Side-chain requirements for a minibinder against NusB

A surface that mixes hydrophobic side chains with charges of both signs poses an awkward problem, because a binder must cover the nonpolar groups without stripping water from polar ones that it cannot pair. The largely helical site considered here, on the transcription antitermination protein NusB from Periweissella, was such a surface. A 67-residue minibinder was varied against it by script, with each mutation made on the best design so far, called the baseline. All complexes were modeled, and the binding outcomes drawn from them were predictions rather than measurements.

The target sequence was: MTMTRHQTREKAFQTLFALAGNPEADMASLYDDVMEDVAPDNAEDEKASLPDYLITLVNGVLEYKAELEVMISQHLADGWTFARLAKADRVILEIAFFELNYGDAANTPAKVVVDEALNLAKTFSDESSRKFINAVLDKALHENIAE

The starting binder sequence was: SNESYSKYFTDEDLIDLAEKNRDDFPEHYELYRKTGDAEAVAKALEKEGFYLWAAAFRKMAEKEENQ

In silico complex, binder last:
Amino acid sequence: MTMTRHQTREKAFQTLFALAGNPEADMASLYDDVMEDVAPDNAEDEKASLPDYLITLVNGVLEYKAELEVMISQHLADGWTFARLAKADRVILEIAFFELNYGDAANTPAKVVVDEALNLAKTFSDESSRKFINAVLDKALHENIAE
Amino acid sequence: SNESYSKYFTDEDLIDLAEKNRDDFPEHYELYRKTGDAEAVAKALEKEGFYLWAAAFRKMAEKEENQ
């Protein structure tokens, strides 16, 4: 079965969250673990194939991690630093800021990025984190819209 | 201005955003239910830095008042 874009973002989150906790993890083993519950595309295959967009998200966040951290830090509330963020909230914001700044706007418009970031927060974080993530994304979009 | 958000969000996108995430702002939603003053609630959201959410709330309130 083919994963949806939402499911792909969930798997990207799980992959990046695991890497945040264990930066030296073997990527092939990590993808195998994350994809363990996904049915293979063909009944005779042992493993589901990795969607291209999953690889794009994970590699993109890792490649631009320093830049994403700077961007996120610039949109935090006064008194907050990137280091104070919960790991789940960091990963959600990294994916969102990657898609906003380096993604294909025609295929991943801002409304999709916001909706999916809040969906990830609903699944993997808590209510206060959802409100916090909303505020950070709101500030980023507000500054871009106001130009 | 609400016009800035229309570049990226239709009215239905804003309404959907507000409805899906109402549980994140229970005090603001309760204030609206008690007072009927959508603009006061939207301005309170803006004061806290939630400009997109204020725009979403305004659109949701407009829909409810027109029904």

The first candidate, carrying F50→L in a binder loop, ranked about level with the starting design. Neither could be placed reliably on the target, so exchanging the aromatic ring for a smaller aliphatic group revealed little about this position. F50 was retained.

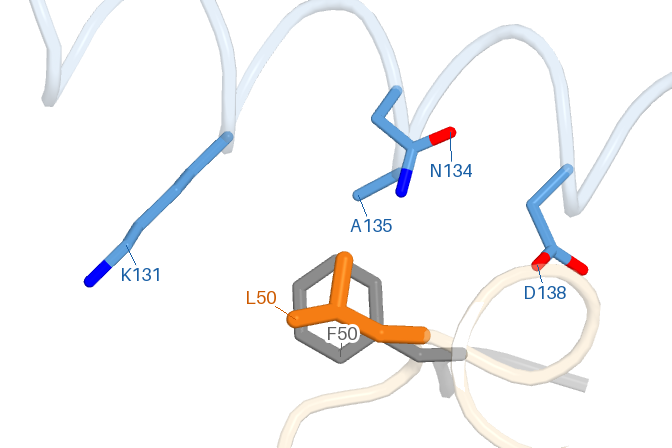
Binder mutation F50→L, with the old side chain in gray, the new one in orange and target residues K131, N134, A135 and D138 in blue. Each close-up shows one of several predicted models, with close polar atoms joined by dashes; the text follows the consensus of the predictions, so the two can differ.

S4→D, in the loop near the binder's N terminus, was predicted to boost binding. The binder now adopted a well-defined position, although D4 only grazed target I145. So slight a contact did not explain the gain, which may have arisen indirectly from the added negative charge. This candidate became the baseline.

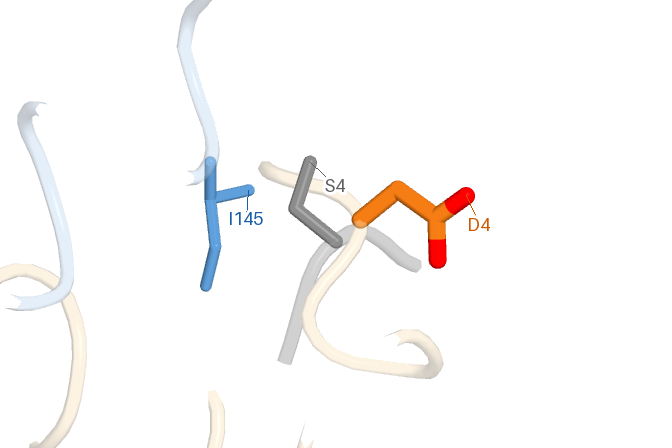
Binder mutation S4→D, shown with target I145.

In the binder's first helix, D13→E scored below the baseline. D13 had rested against target K111, whereas the glutamate variant had no dependable placement. Since the charge was unchanged, the extra methylene group may have been a poor fit beside the lysine.

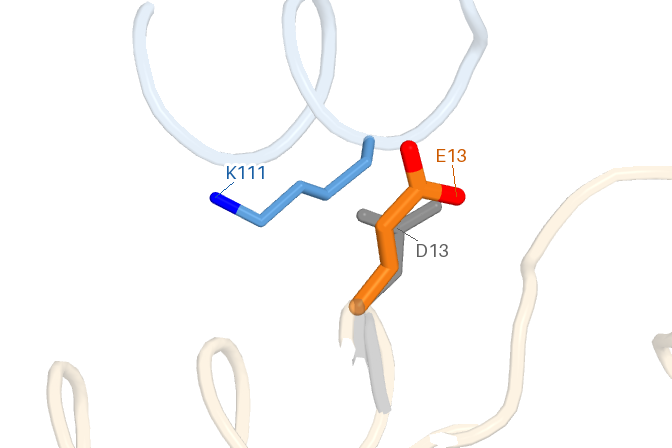
Binder mutation D13→E, shown with target K111.

The same substitution one turn along the helix, D16→E, was predicted to be harmless but brought no advantage, and it was not kept. D16 had packed against target K111 and formed a salt bridge with it, while lying near the like charge of target D115. E16 made no persistent target contact, but binder D13 gained a salt bridge to K111, and binder K20 no longer sat close to that lysine. These adjustments plausibly offset the loss.

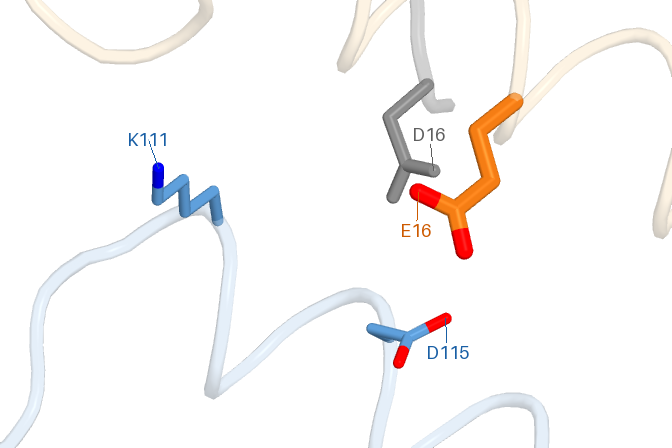
Binder mutation D16→E, with target K111 and D115.

Y51→K, in the binder's fourth helix, had a negative predicted effect. The tyrosine had leaned on target H142 and made a backbone hydrogen bond to target D138, and with lysine the arrangement of the complex became uncertain. Lysine has the same backbone groups, which suggested that the missing ring was responsible.

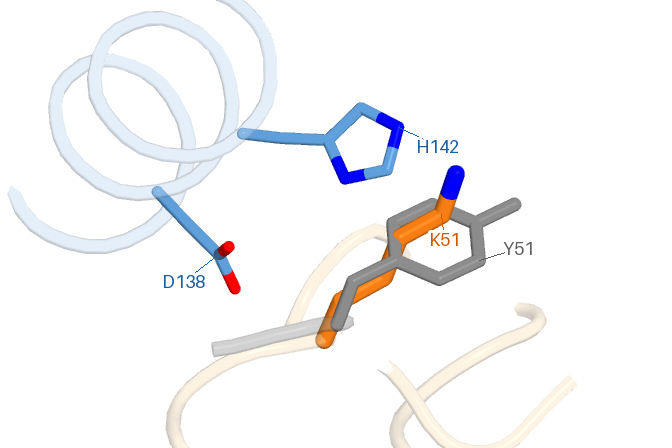
Binder mutation Y51→K, with target D138 and H142.

The candidate bearing D4→I in the N-terminal loop ranked lower than the baseline. A hydrophobic residue might have seemed a natural neighbor for target I145, which D4 only brushed, yet the binder lost its defined placement. Aspartate had now outranked both serine and isoleucine, consistent with a role for its charge or its influence on loop shape.

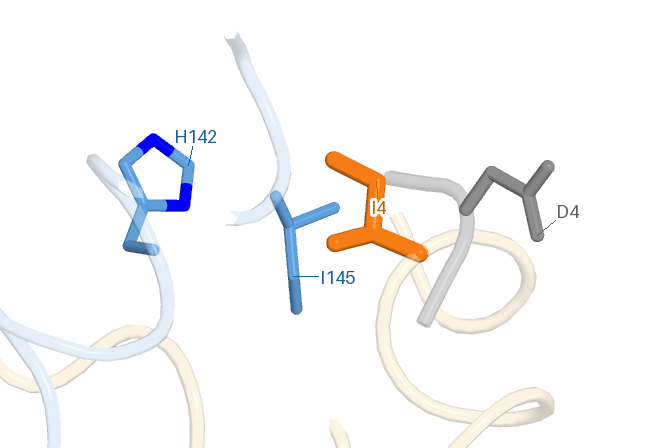
Binder mutation D4→I, alongside target H142 and I145.

Further along that loop, K7→Q left the ranking essentially unchanged. K7 had made only glancing contact with target N144, and the neutral glutamine found no lasting partner. The positive charge therefore seemed to matter little at this edge of the interface, and the baseline stayed as it was.

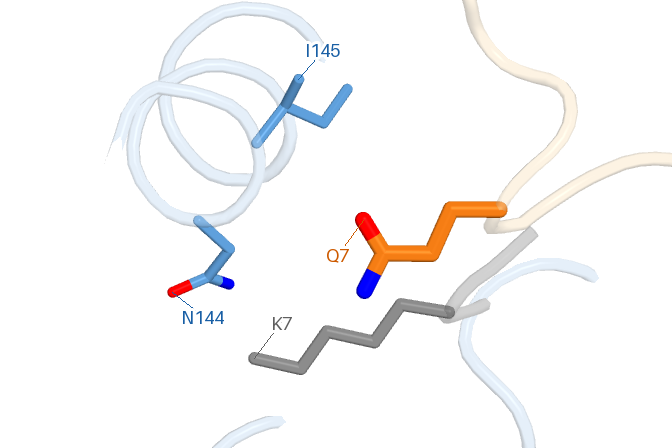
Binder mutation K7→Q, alongside target N144 and I145.

F25→T, in the loop following the binder's first helix, scored far below the baseline. F25 had scarcely reached target N134, yet the threonine variant had no credible docking arrangement. That contact could not account for so large a loss. The phenyl ring may have supported the binder's own fold in a way that a small, polar side chain could not.

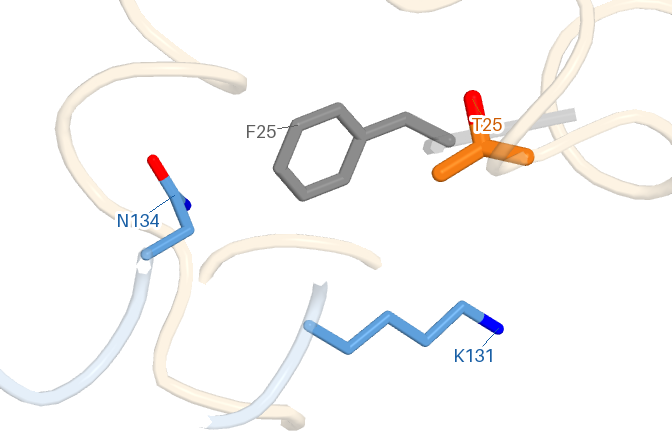
Binder mutation F25→T, with target K131 and N134.

Y51→R, in the fourth helix, was predicted to diminish binding. The tyrosine's packing on target H142 and backbone hydrogen bond to target D138 gave way to an unresolved complex. Both basic replacements had thus fared poorly despite the nearby acid, suggesting that an uncharged aromatic ring suited this position better than a flexible cation.

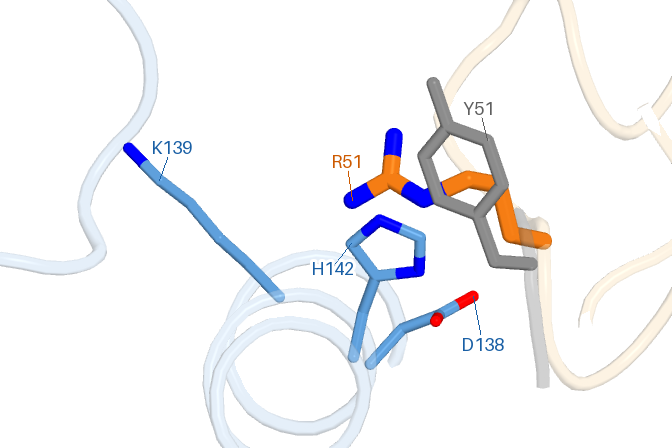
Binder mutation Y51→R, with target D138, K139 and H142.

For Y8→H, in the N-terminal loop, the predicted effect was neutral. Y8 had covered a hydrophobic patch formed by target A110, L141 and I145, and histidine kept A110 and I145 while losing L141. A smaller, more polar ring was apparently adequate there, but it offered no gain and Y8 remained.

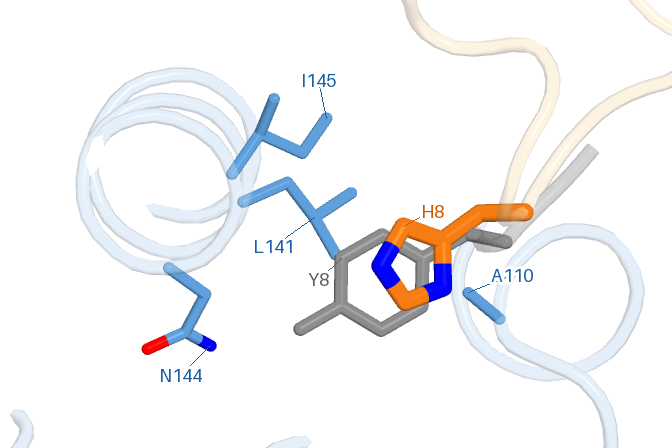
Binder mutation Y8→H, with target A110, L141, N144 and I145.

D16→G, in the first helix, was predicted to be harmful. Where aspartate had formed a salt bridge with target K111, glycine left the binder without a settled position. Because glutamate had given up the same bridge at no cost, the likelier cause was glycine's flexibility weakening the helix, or the outright removal of a negative charge.

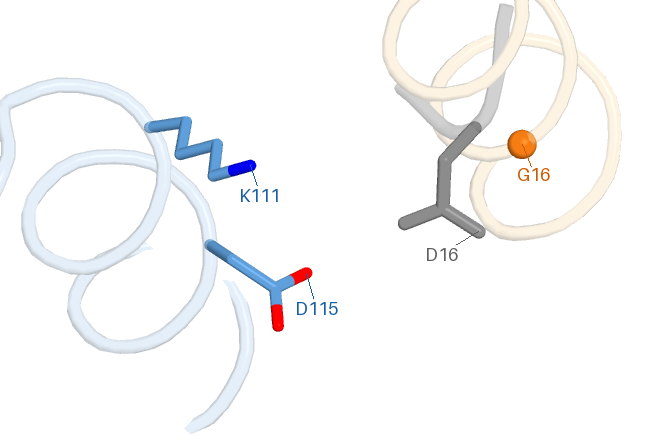
Binder mutation D16→G, shown with target K111 and D115.

With N21→L, later in the same helix, the design ranked lower. N21 had been hydrogen-bonded to target R130, and no reliable complex emerged for the variant. Leucine is similar in size to asparagine but its side chain cannot accept a hydrogen bond, so it probably deprived the arginine of a polar partner.

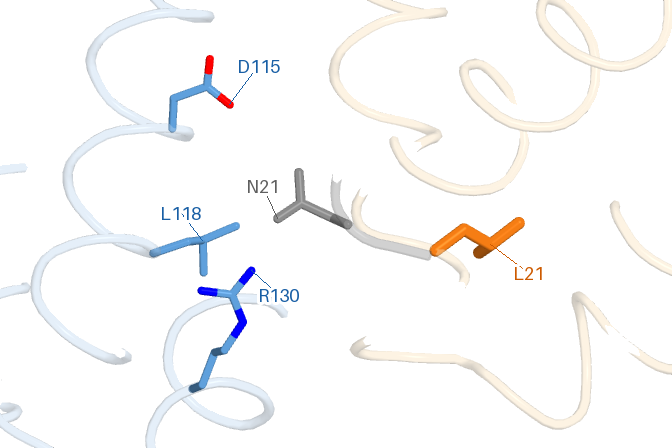
Binder mutation N21→L, with the variant superimposed on the earlier design's pose and target D115, L118 and R130 drawn.

The predicted effect of W53→Y, in the fourth helix, was negative. Tryptophan had packed against target L118 and N134, hydrogen-bonded to N134 and made a backbone hydrogen bond to target D138. The tyrosine variant could not be positioned with any certainty, so an aromatic ring bearing a hydrogen-bond donor was apparently not sufficient.

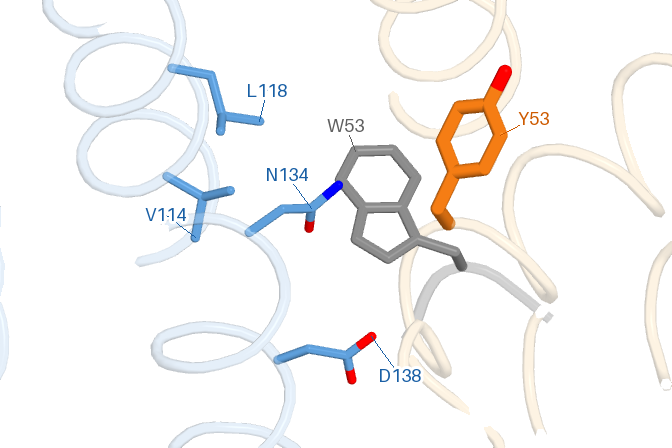
Binder mutation W53→Y, with target V114, L118, N134 and D138.

At the adjacent helical position, L52→N scored below the baseline. L52 had made a backbone hydrogen bond to target D138, and the asparagine variant lacked a clear binding mode. Asparagine is more polar and less favorable in helices, and either property might have unsettled this segment.

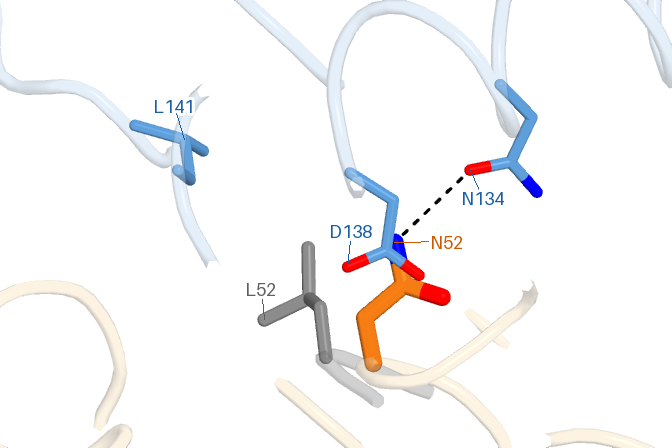
Binder mutation L52→N, with target N134, D138 and L141.

L17→R, in the first helix, was predicted to diminish binding. Leucine had lain against target K111, whose long side chain offers a nonpolar stem, whereas arginine left the interface undefined. Placing a bulky positive group beside that lysine could have caused both repulsion and crowding.

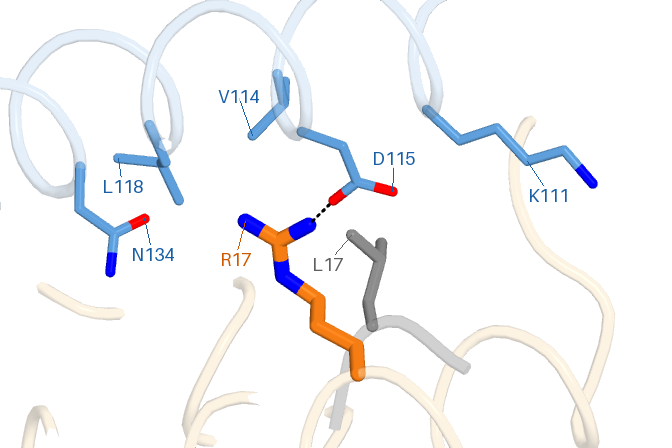
Binder mutation L17→R, with target K111, V114, D115, L118 and N134.

One turn earlier, D13→Y ranked far lower than the baseline. The aspartate's contact with target K111 was replaced by no trustworthy interface. Taken with the milder loss for glutamate, this suggested that the position favored a short acid, and that tyrosine suffered from both its bulk and its lack of charge.

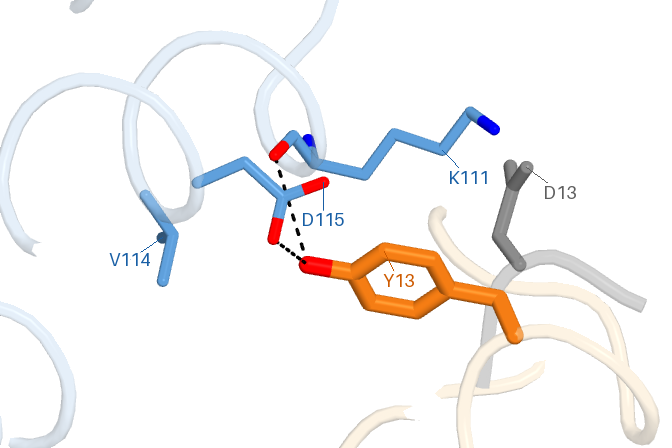
Binder mutation D13→Y, with target K111, V114 and D115.

W53→M, in the fourth helix, scored above the baseline. Methionine still packed against target N134 but gave up the L118 contact and the hydrogen bonds to N134 and D138. Elsewhere, binder Y5 gained a hydrogen bond to target D138, and binder D13 took over from D16 as the salt-bridge partner of target K111. Binder F9 lost its contact with target A110, and binder K20 was no longer near the like charge of K111. A flexible, unbranched side chain may have let the interface settle in a way that neither tryptophan nor tyrosine allowed. M53 joined D4 in the baseline.

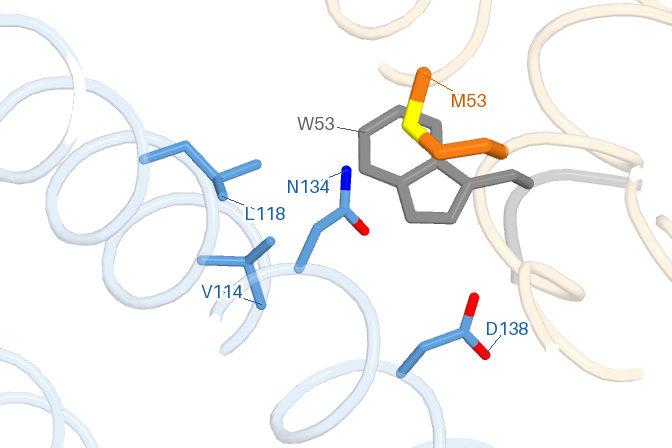
Binder mutation W53→M, with target V114, L118, N134 and D138.

In the N-terminal loop, Y5→I was predicted to be very harmful. Y5 had combined packing on target I145 with a hydrogen bond to target D138, and without it the binder had no convincing placement. Isoleucine is hydrophobic but lacks tyrosine's reach and hydroxyl group, so it was probably unable to serve both partners.

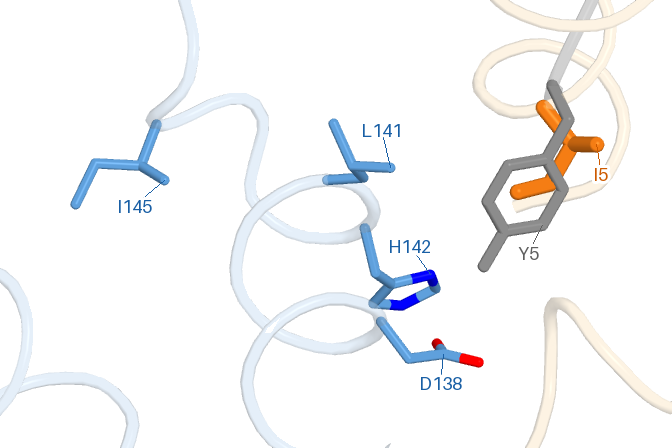
Binder mutation Y5→I, with target D138, L141, H142 and I145.

L52→Y, in the fourth helix, had a large positive predicted effect. Leucine had engaged only target D138, through packing and a backbone hydrogen bond. Tyrosine preserved these contacts, extended the packing to target V114, N134, L137 and L141, and hydrogen-bonded to both the side chain and the backbone of N134. Its ring appeared to fill a hydrophobic recess that neither leucine nor asparagine could span, while also satisfying nearby polar groups.

The change spread through the interface. Binder D16 and L17 came to rest against target K111, and the salt bridge to that lysine returned from D13 to D16. Binder Y5 lost its hydrogen bond to target D138, and binder D24 no longer lay near the like charge of target E127. The mutation was kept.

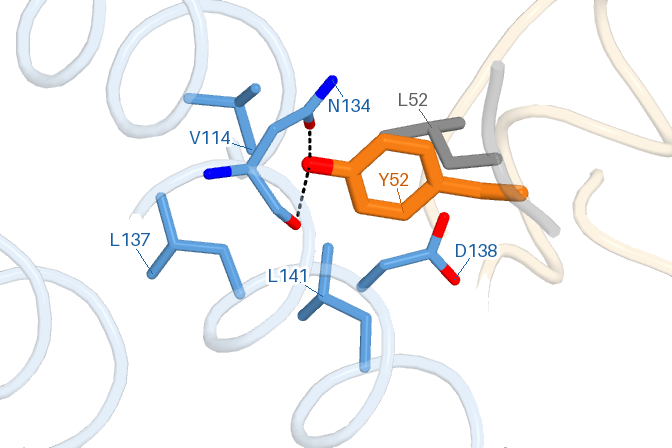
Binder mutation L52→Y, with target V114, N134, L137, D138 and L141.

The best design overall was therefore S4→D/L52→Y/W53→M, which ranked far higher than the start and had a confidently predicted interface.

Its sequence was: SNEDYSKYFTDEDLIDLAEKNRDDFPEHYELYRKTGDAEAVAKALEKEGFYYMAAAFRKMAEKEENQ

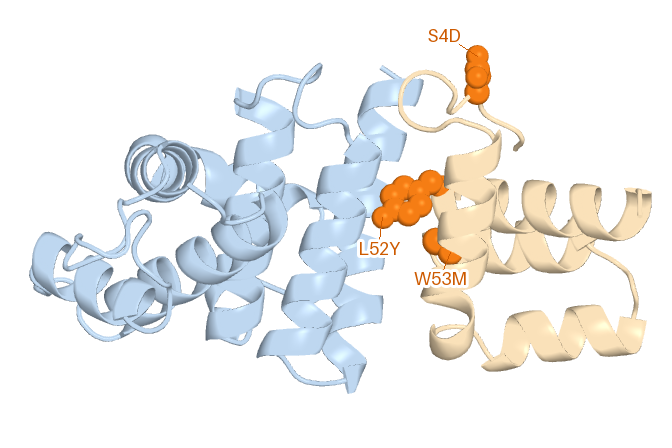
The whole final complex, with the target in pale blue, the binder in pale orange and the side chains of S4→D/L52→Y/W53→M as orange spheres.

The predictions favored an interface centered on the binder's fourth helix, where Y51, Y52 and M53 all made backbone hydrogen bonds to target D138. Position 52 was best served by a large aromatic side chain able to reach target V114, L137 and L141 while hydrogen-bonding to N134. Beside it, the preferred residues were a flexible methionine at 53 and a tyrosine at 51 against target H142. In the N-terminal loop, the rings of binder Y5, Y8 and F9 together covered target A110, L141 and I145, with Y5 also hydrogen-bonding to H142 in the final model.

Around this core, the predictions favored polar complementarity along the binder's first helix. Target K111 was met by a short acid at 13, either acid at 16 and leucine at 17. Binder N21 and D24 engaged target R130, and binder K20 paired with target D115, although positions 20 and 24 were never varied. Aspartate at 4 and phenylalanine at 25 were also preferred, for reasons their contacts left unclear. The changes to avoid, on this computed evidence, were positive charge at 17 or 51, added length or bulk at 13, glycine at 16, tyrosine at 53, small polar residues at 25 or 52, and branched aliphatic residues at 4, 5 or 21.